The binder covers a surface of an archaeal DUF5817 domain-containing protein where strands lie beside a helix, exposing nonpolar side chains bordered by polar and charged ones. It is a 63-residue minibinder with an N-terminal loop and two helices. All structures here are predicted, and every outcome is computed from them rather than measured.

Target: MYGIVICSMCGRARVIDLTSKSSSCPYCGNPEKTDKMVVVYRHRDQDNVRQALGQAAGFEKPDPKEEKAKKRRIEKADPYSTMIYKYEHATDLDEKMEILAKGLTKSKGTFTIEDVQEIVGEKNAEKYVAAMMDRCYIAEVRPGRYKSS

Starting binder: QFTADMSQEEMVIAMRHLRRMLRRAMRAILAGRDVRENRFKLAEFRNLYRRVAAIYERVRAAQ

The two are predicted to dock like this:
Amino acid sequence: MYGIVICSMCGRARVIDLTSKSSSCPYCGNPEKTDKMVVVYRHRDQDNVRQALGQAAGFEKPDPKEEKAKKRRIEKADPYSTMIYKYEHATDLDEKMEILAKGLTKSKGTFTIEDVQEIVGEKNAEKYVAAMMDRCYIAEVRPGRYKSS
Amino acid sequence: QFTADMSQEEMVIAMRHLRRMLRRAMRAILAGRDVRENRFKLAEFRNLYRRVAAIYERVRAAQ
Repeated sequence: MYGIVICSMCGRARVIDLTSKSSSCPYCGNPEKTDKMVVVYRHRDQDNVRQALGQAAGFEKPDPKEEKAKKRRIEKADPYSTMIYKYEHATDLDEKMEILAKGLTKSKGTFTIEDVQEIVGEKNAEKYVAAMMDRCYIAEVRPGRYKSS
Repeated sequence: QFTADMSQEEMVIAMRHLRRMLRRAMRAILAGRDVRENRFKLAEFRNLYRRVAAIYERVRAAQ
């Protein structure tokens, strides 16, 4: 029995053997347990499942080995997506604040409370900006615009 | 056309999950994040969604 799952970390779809307890994403290396994933397509015939996945119109399917190498380069070149990942996986408030300060500055140069709101939600945005300023993670370089200290 | 070894309930869950992933890819494209990769994801999720939806409707019509 084979199925298509979507990696929780990189969002790439892949074919897995549903009888296996776990698998690692060939694109980013993220390990996941089979019973924790949503199976979006299932069939006994592996070729049927591969065909279902391989029909993305107008785009060439990426090579998993090449994608792992590209991901490492992209993590350096795509600071916004990297920041979101680190923020979501941080458990400490100071760590979260440092991640947001550095990541928003790197991706946008200077940022606003609305940029913070997009990540932490409307209710928390003012609290985050206030705390980040108080702990010197950011400085206000112009009215309403911030940059990592 | 393909068949799937899925119940109607599993197909509904799959379609819901795929729709969520479609929206996530679209938001990334609109924000200018990894546009080429997210366009590939969007196309891939759309094709999977259409396949599951077609099978779902065929199974419902046979009842």

Each variant is made from, and compared with, the template, meaning the best design so far.

## Variant 1: R33Y+L48M

R33Y+L48M is predicted to be very damaging. In the template, R33 in the loop between the binder's helices lies against target Y80, while L48 in helix 2 meets target I4 and L53. The variant cannot be placed reliably on the target, so its contacts are unknown and neither edit can be singled out.

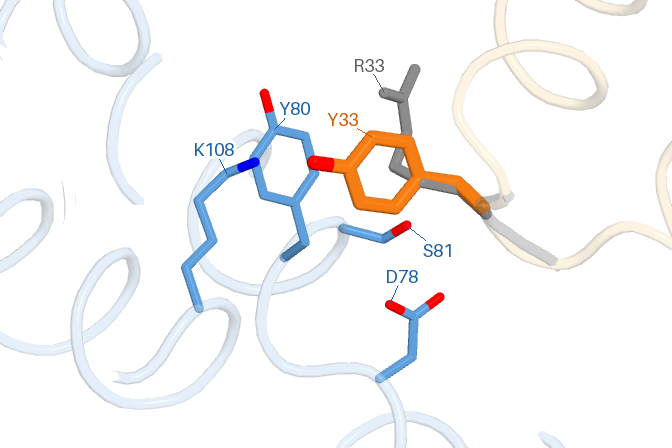
R33Y overlaid on the template's pose, with the old side chain gray, the new one orange, and target D78, Y80, S81 and K108 blue. Dashes in these pictures mark polar contacts in a single prediction; the text goes by what most predictions agree on, which may be fewer bonds.

## Variant 2: L48V

With L48V alone, the modelled interface deteriorates sharply, and no dependable pose emerges. Valine is still nonpolar, but it is shorter than leucine and less suited to a helix. It may fail to reach target I4 and L53.

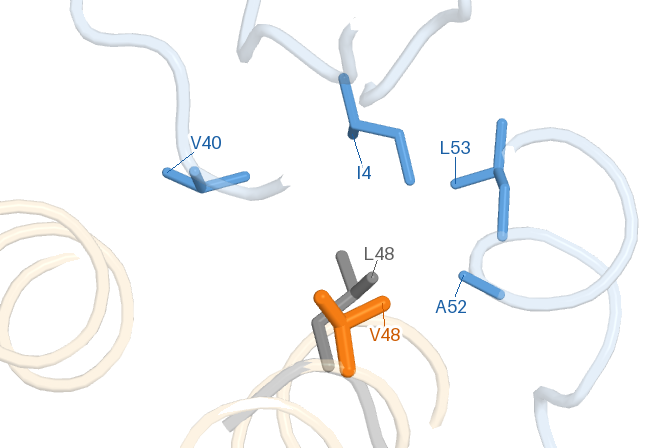
L48V on the template's pose, near target I4, V40, A52 and L53.

## Variant 3: E10A+R51E

E10A+R51E is predicted to be very harmful. Binder E10, in helix 1, forms a salt bridge with target R42. Binder R51, in helix 2, rests on target Y41 and A52 and hydrogen-bonds to Q55. The variant's placement is uncertain; losing the bridge, reversing the charge at position 51, or both could be responsible.

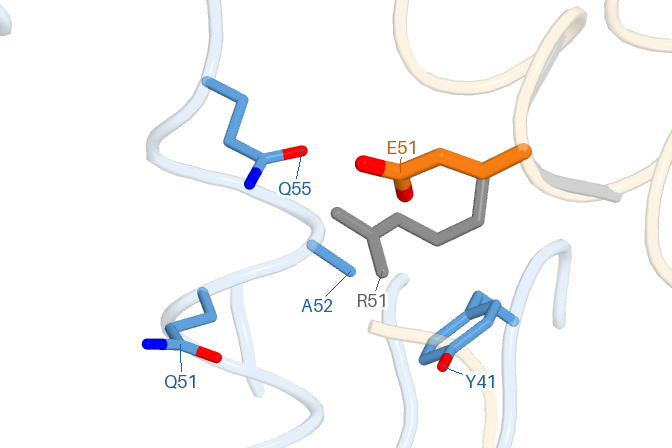
R51E on the template's pose, near target Y41, Q51, A52 and Q55.

## Variant 4: D34S

D34S is predicted to be severely damaging. This binder loop residue only grazes target I74, yet with serine there the model finds no convincing arrangement. The contacts do not explain the result.

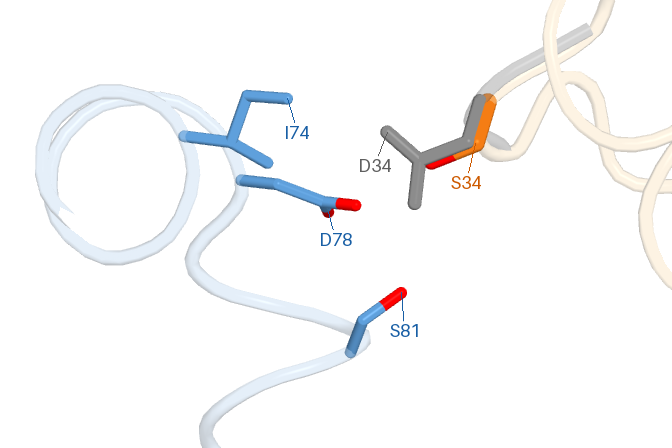
D34S on the template's pose, near target I74, D78 and S81.

## Variant 5: F2T+L18I

Under F2T+L18I, the modelled interface deteriorates greatly. Binder F2, in the N-terminal loop, lies against target Q51, and binder L18, in helix 1, against target V40. Threonine removes an aromatic ring and isoleucine moves a branch toward the backbone. Either might spoil the fit, but there is no trustworthy pose to examine.

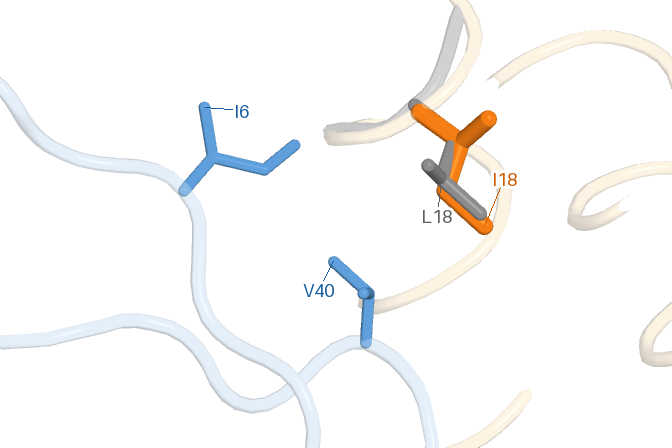
L18I on the template's pose, beside target I6 and V40.

## Variant 6: E10D+K41T

E10D+K41T is predicted to be highly harmful, and the variant's position is unresolved. Aspartate keeps the charge but has less reach toward target R42. Binder K41, in helix 2, runs along target G11 and R12 and hydrogen-bonds to the backbone of C10, a job for which threonine is probably too short.

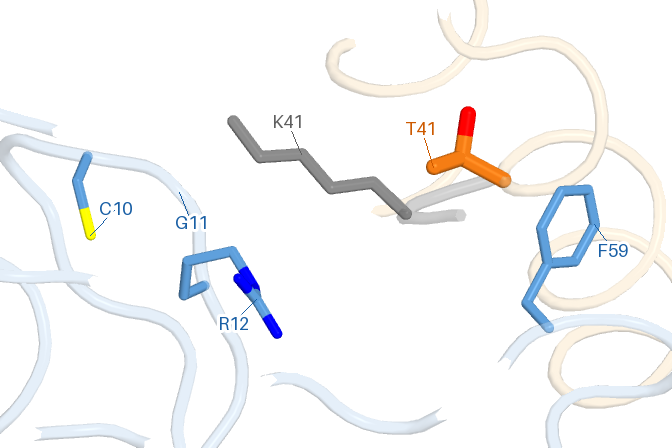
K41T on the template's pose, near target C10, G11, R12 and F59.

## Variant 7: E10L+L48Y

E10L+L48Y is predicted to be very damaging. Leucine cannot form the salt bridge to target R42, and tyrosine may be too bulky or polar for the space beside target I4 and L53. Both are inferences, since the variant does not dock convincingly.

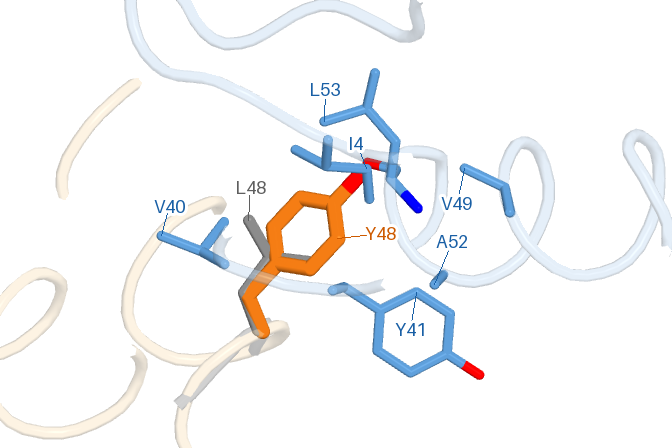
L48Y on the template's pose, among target residues including I4, Y41, A52 and L53.

## Variant 8: L18V

The edit L18V makes the modelled interface deteriorate steeply, leaving no reliable pose. The template's leucine reaches target V40, and the shorter valine may leave a gap. As at binder position 48, nonpolar character alone appears insufficient.

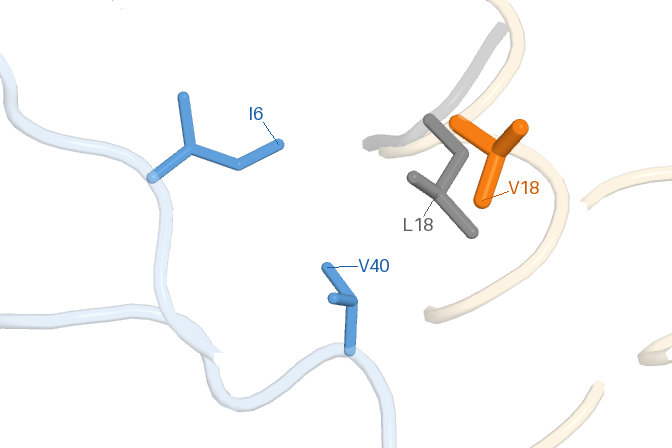
L18V on the template's pose, beside target I6 and V40.

## Variant 9: D5P+M6Y

D5P+M6Y is predicted to be severely harmful. Binder D5 pairs backbone to backbone with target R42 and hydrogen-bonds to the backbone of R44, while binder M6 lies over target Y41 and R42. Proline restricts the chain and lacks an amide hydrogen, and tyrosine is stiffer than methionine. Either could disturb this loop, though the new contacts cannot be assigned.

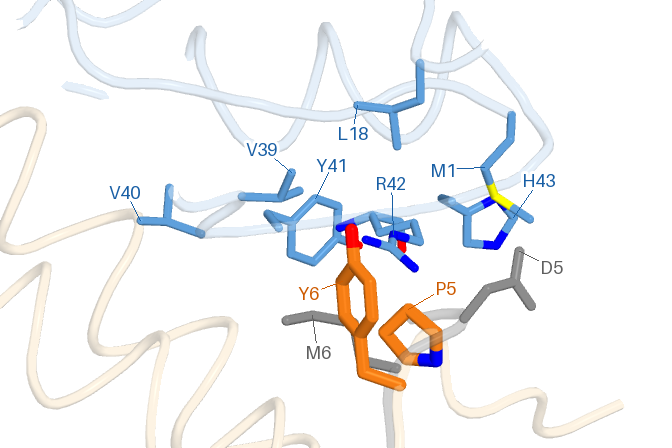
D5P+M6Y on the template's pose, near target M1, Y41, R42 and H43.

## Variant 10: L22M+A43R

With L22M+A43R, the modelled interface improves greatly. In binder helix 1, L22 has no consistent partner, whereas M22 rests on target C136. In helix 2, A43 touches target F59, whereas R43 hydrogen-bonds to the backbone of target A57. Flexible methionine plausibly suits the sulfur-bearing cysteine, and arginine can reach an exposed carbonyl.

The pose also shifts. Binder F40 trades target F59 for A57, and binder T3 and N47 gain hydrogen bonds to target H43 and the backbone of A56, respectively. Neither edit can take the credit alone, and both carry forward in the new template.

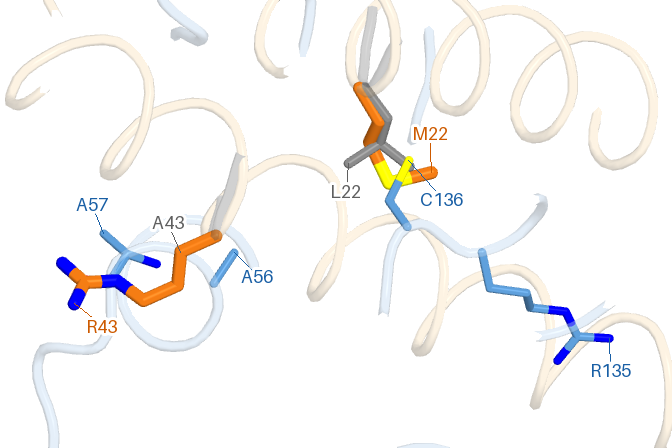
L22M+A43R near target A56, A57, R135 and C136, with the old binder laid onto the new pose.

## Variant 11: Y49R

Y49R is predicted to be tolerated, with essentially no change. Binder Y49, in helix 2, lies against target R135. Arginine instead forms a salt bridge with target D134, but brings its positive charge close to R135. Elsewhere, binder R50 gains a salt bridge to target D94 and binder R51 loses a hydrogen bond to target Y41. Gains and costs seem to cancel, and the template keeps Y49.

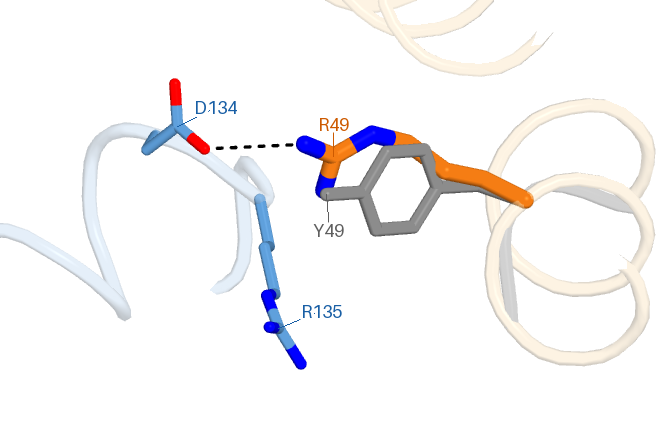
Y49R beside target D134 and R135.

## Variant 12: E10M

E10M is predicted to be highly damaging, and the binder has no credible placement. Methionine is similar in length to glutamate but uncharged, so this single edit suggests that the salt bridge to target R42 matters.

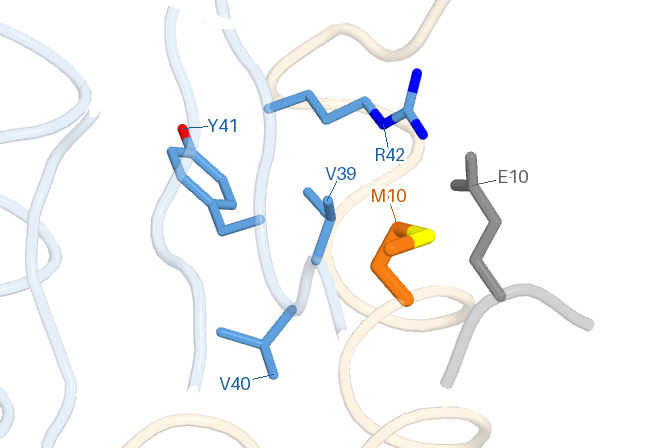
E10M beside target V39, V40, Y41 and R42.

## Variant 13: F2D+E10D

For F2D+E10D, the modelled interface deteriorates sharply. Binder F2 only brushes target Q55 in this template, and D2 has no lasting partner. Binder D10 scarcely reaches target R42, so the salt bridge is lost. New contacts elsewhere, including a salt bridge from binder E37 to target R12, do not compensate. Position 10 probably needs length as well as charge, although F2D may contribute.

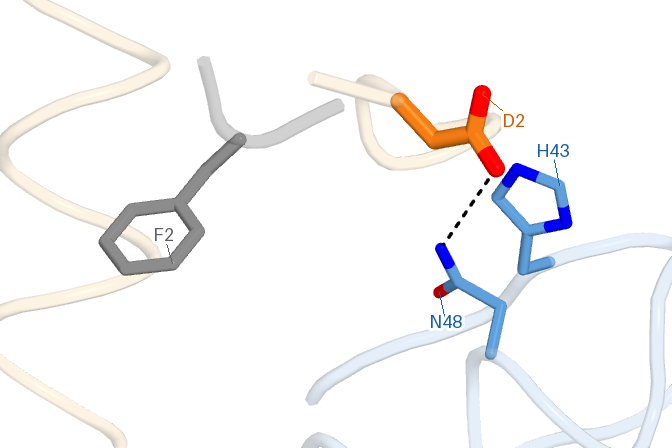
F2D near target H43 and N48, with the old binder laid onto the new pose.

## Variant 14: D5I

D5I is predicted to be very harmful. In this template, binder D5 adds a salt bridge with target R44 to its hydrogen bonds with the backbones of R42 and R44. Isoleucine's side chain can make no polar contacts, which may explain why the variant has no well-defined pose.

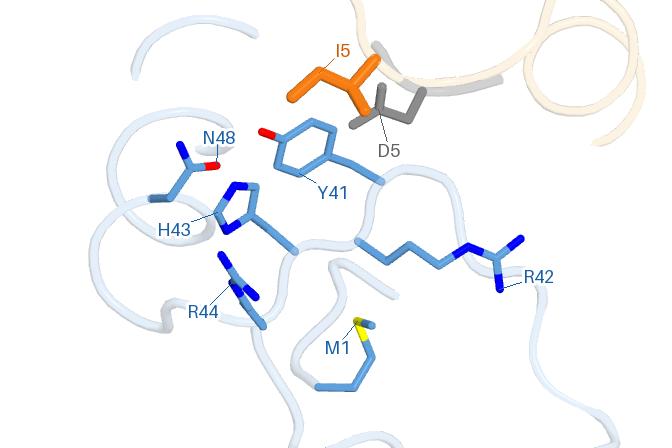
D5I among target residues including M1, R42, H43 and R44.

## Variant 15: R51I

R51I is predicted to be advantageous. Binder R51 hydrogen-bonds to target Y41 and Q55 and rests on Y41 and A52; isoleucine keeps only the A52 contact. Binder F2 now settles against target Q51, A52 and Q55, suggesting that the compact nonpolar side chain makes room for its ring.

The gain comes even though binder H17 leaves target V40 and binder R43 loses its hydrogen bond to target A57. R51I joins the template.

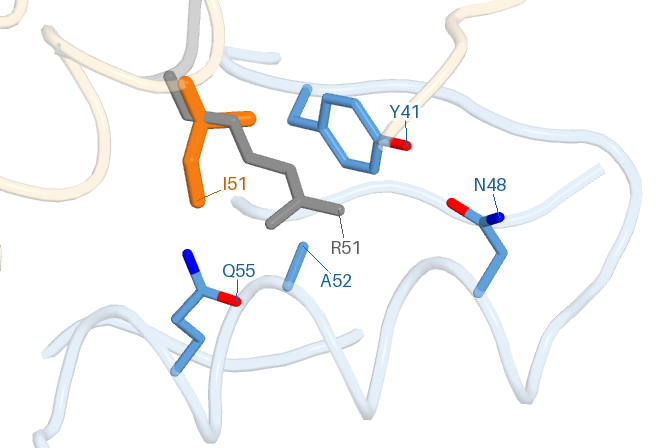
R51I beside target Y41, N48, A52 and Q55.

## Variant 16: A4W+R46N

With A4W+R46N, the modelled interface deteriorates severely. Binder A4 sits against target Y41, whereas W4 merely skims H43. Binder R46, in helix 2, hydrogen-bonds to the backbone of target C136 and lies on Y137, whereas the shorter N46 holds no regular contact. The pose shifts, and binder T3 and D5 lose their backbone hydrogen bonds with target Y41 and R42. Tryptophan may pry the loop away, but the edits are not separated here.

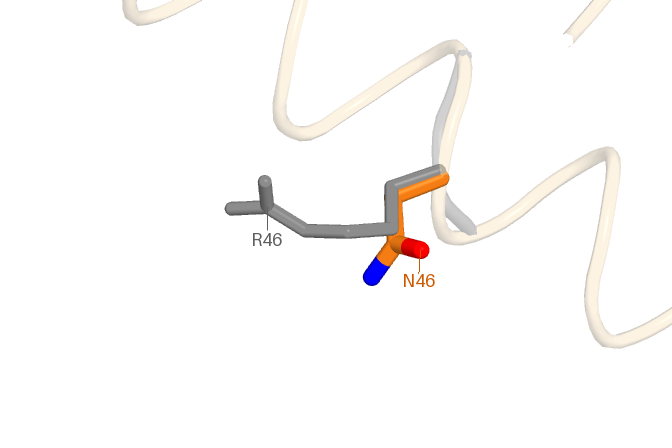
R46N with the old binder laid onto the new pose and no target residue near enough to draw.

## Variant 17: A4Q

A4Q alone is predicted to be very damaging. Glutamine gives up alanine's contact with target Y41 and only grazes R42 and H43, while binder R23 loses its salt bridge to target D134. Both larger residues tried here lose Y41, suggesting a space suited to a small side chain.

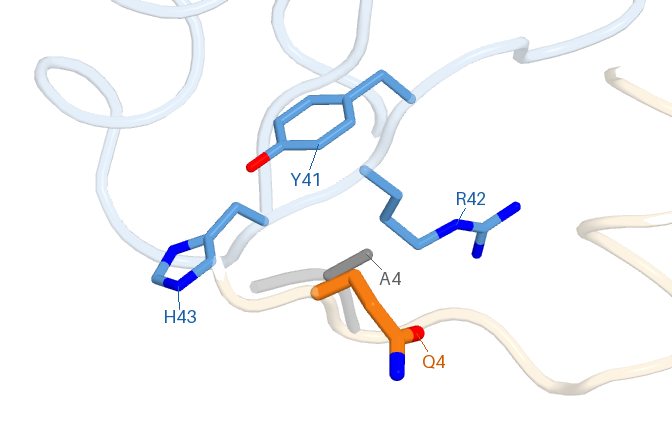
A4Q beside target Y41, R42 and H43.

## Variant 18: L18W+R46W

L18W+R46W is predicted to be highly harmful, with no reliable placement. Tryptophan at binder position 18 may crowd target V40, and at position 46 it is unlikely to reproduce arginine's hydrogen bond to the backbone of target C136. Either could account for the loss.

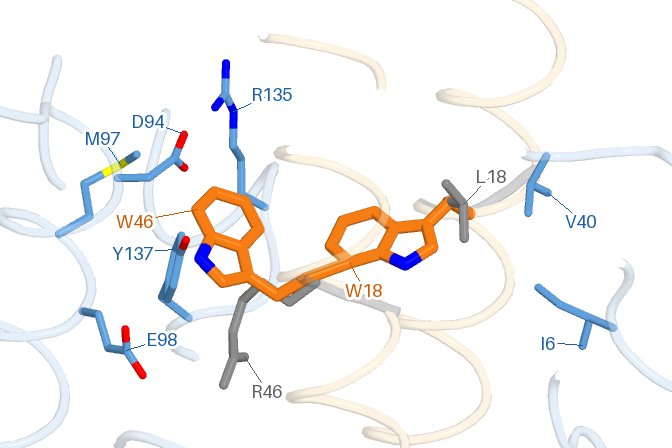
L18W+R46W on the template's pose, with target residues including I6, V40, R135 and Y137.

## What the predictions favor

The best design overall is variant 15, which carries L22M+A43R+R51I. Its interface is modelled with confidence and is predicted to be far better than that of the start.

Final binder: QFTADMSQEEMVIAMRHLRRMMRRAMRAILAGRDVRENRFKLREFRNLYRIVAAIYERVRAAQ

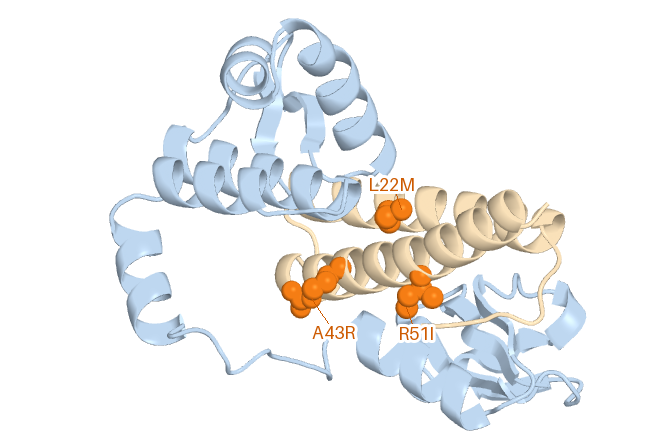
The whole final complex, with the target pale blue, the binder pale orange and the side chains changed by L22M+A43R+R51I as orange spheres.

The predictions favor a binder whose N-terminal loop hydrogen-bonds along target Y41 to R44, with a small alanine at position 4 and aspartate at 5. Nearby, glutamate at binder position 10 supplies the charge and reach for target R42.

On the nonpolar surface, they favor leucine at binder positions 18 and 48, facing target V40 and I4, respectively, and a compact nonpolar residue at 51 against target A52. Methionine at binder position 22 and arginine at 43 are supported as a pair. The long binder side chains K41 and R46 reach the target backbone at C10 and C136, though neither is tested alone, and position 49 accepts tyrosine or arginine.

The changes to avoid, according to the predictions, are enlarging binder position 4, replacing the acids at 5 or 10 with nonpolar residues, shortening L18 or L48 to valine, and exchanging D34 for serine, slight as its contact with the target is.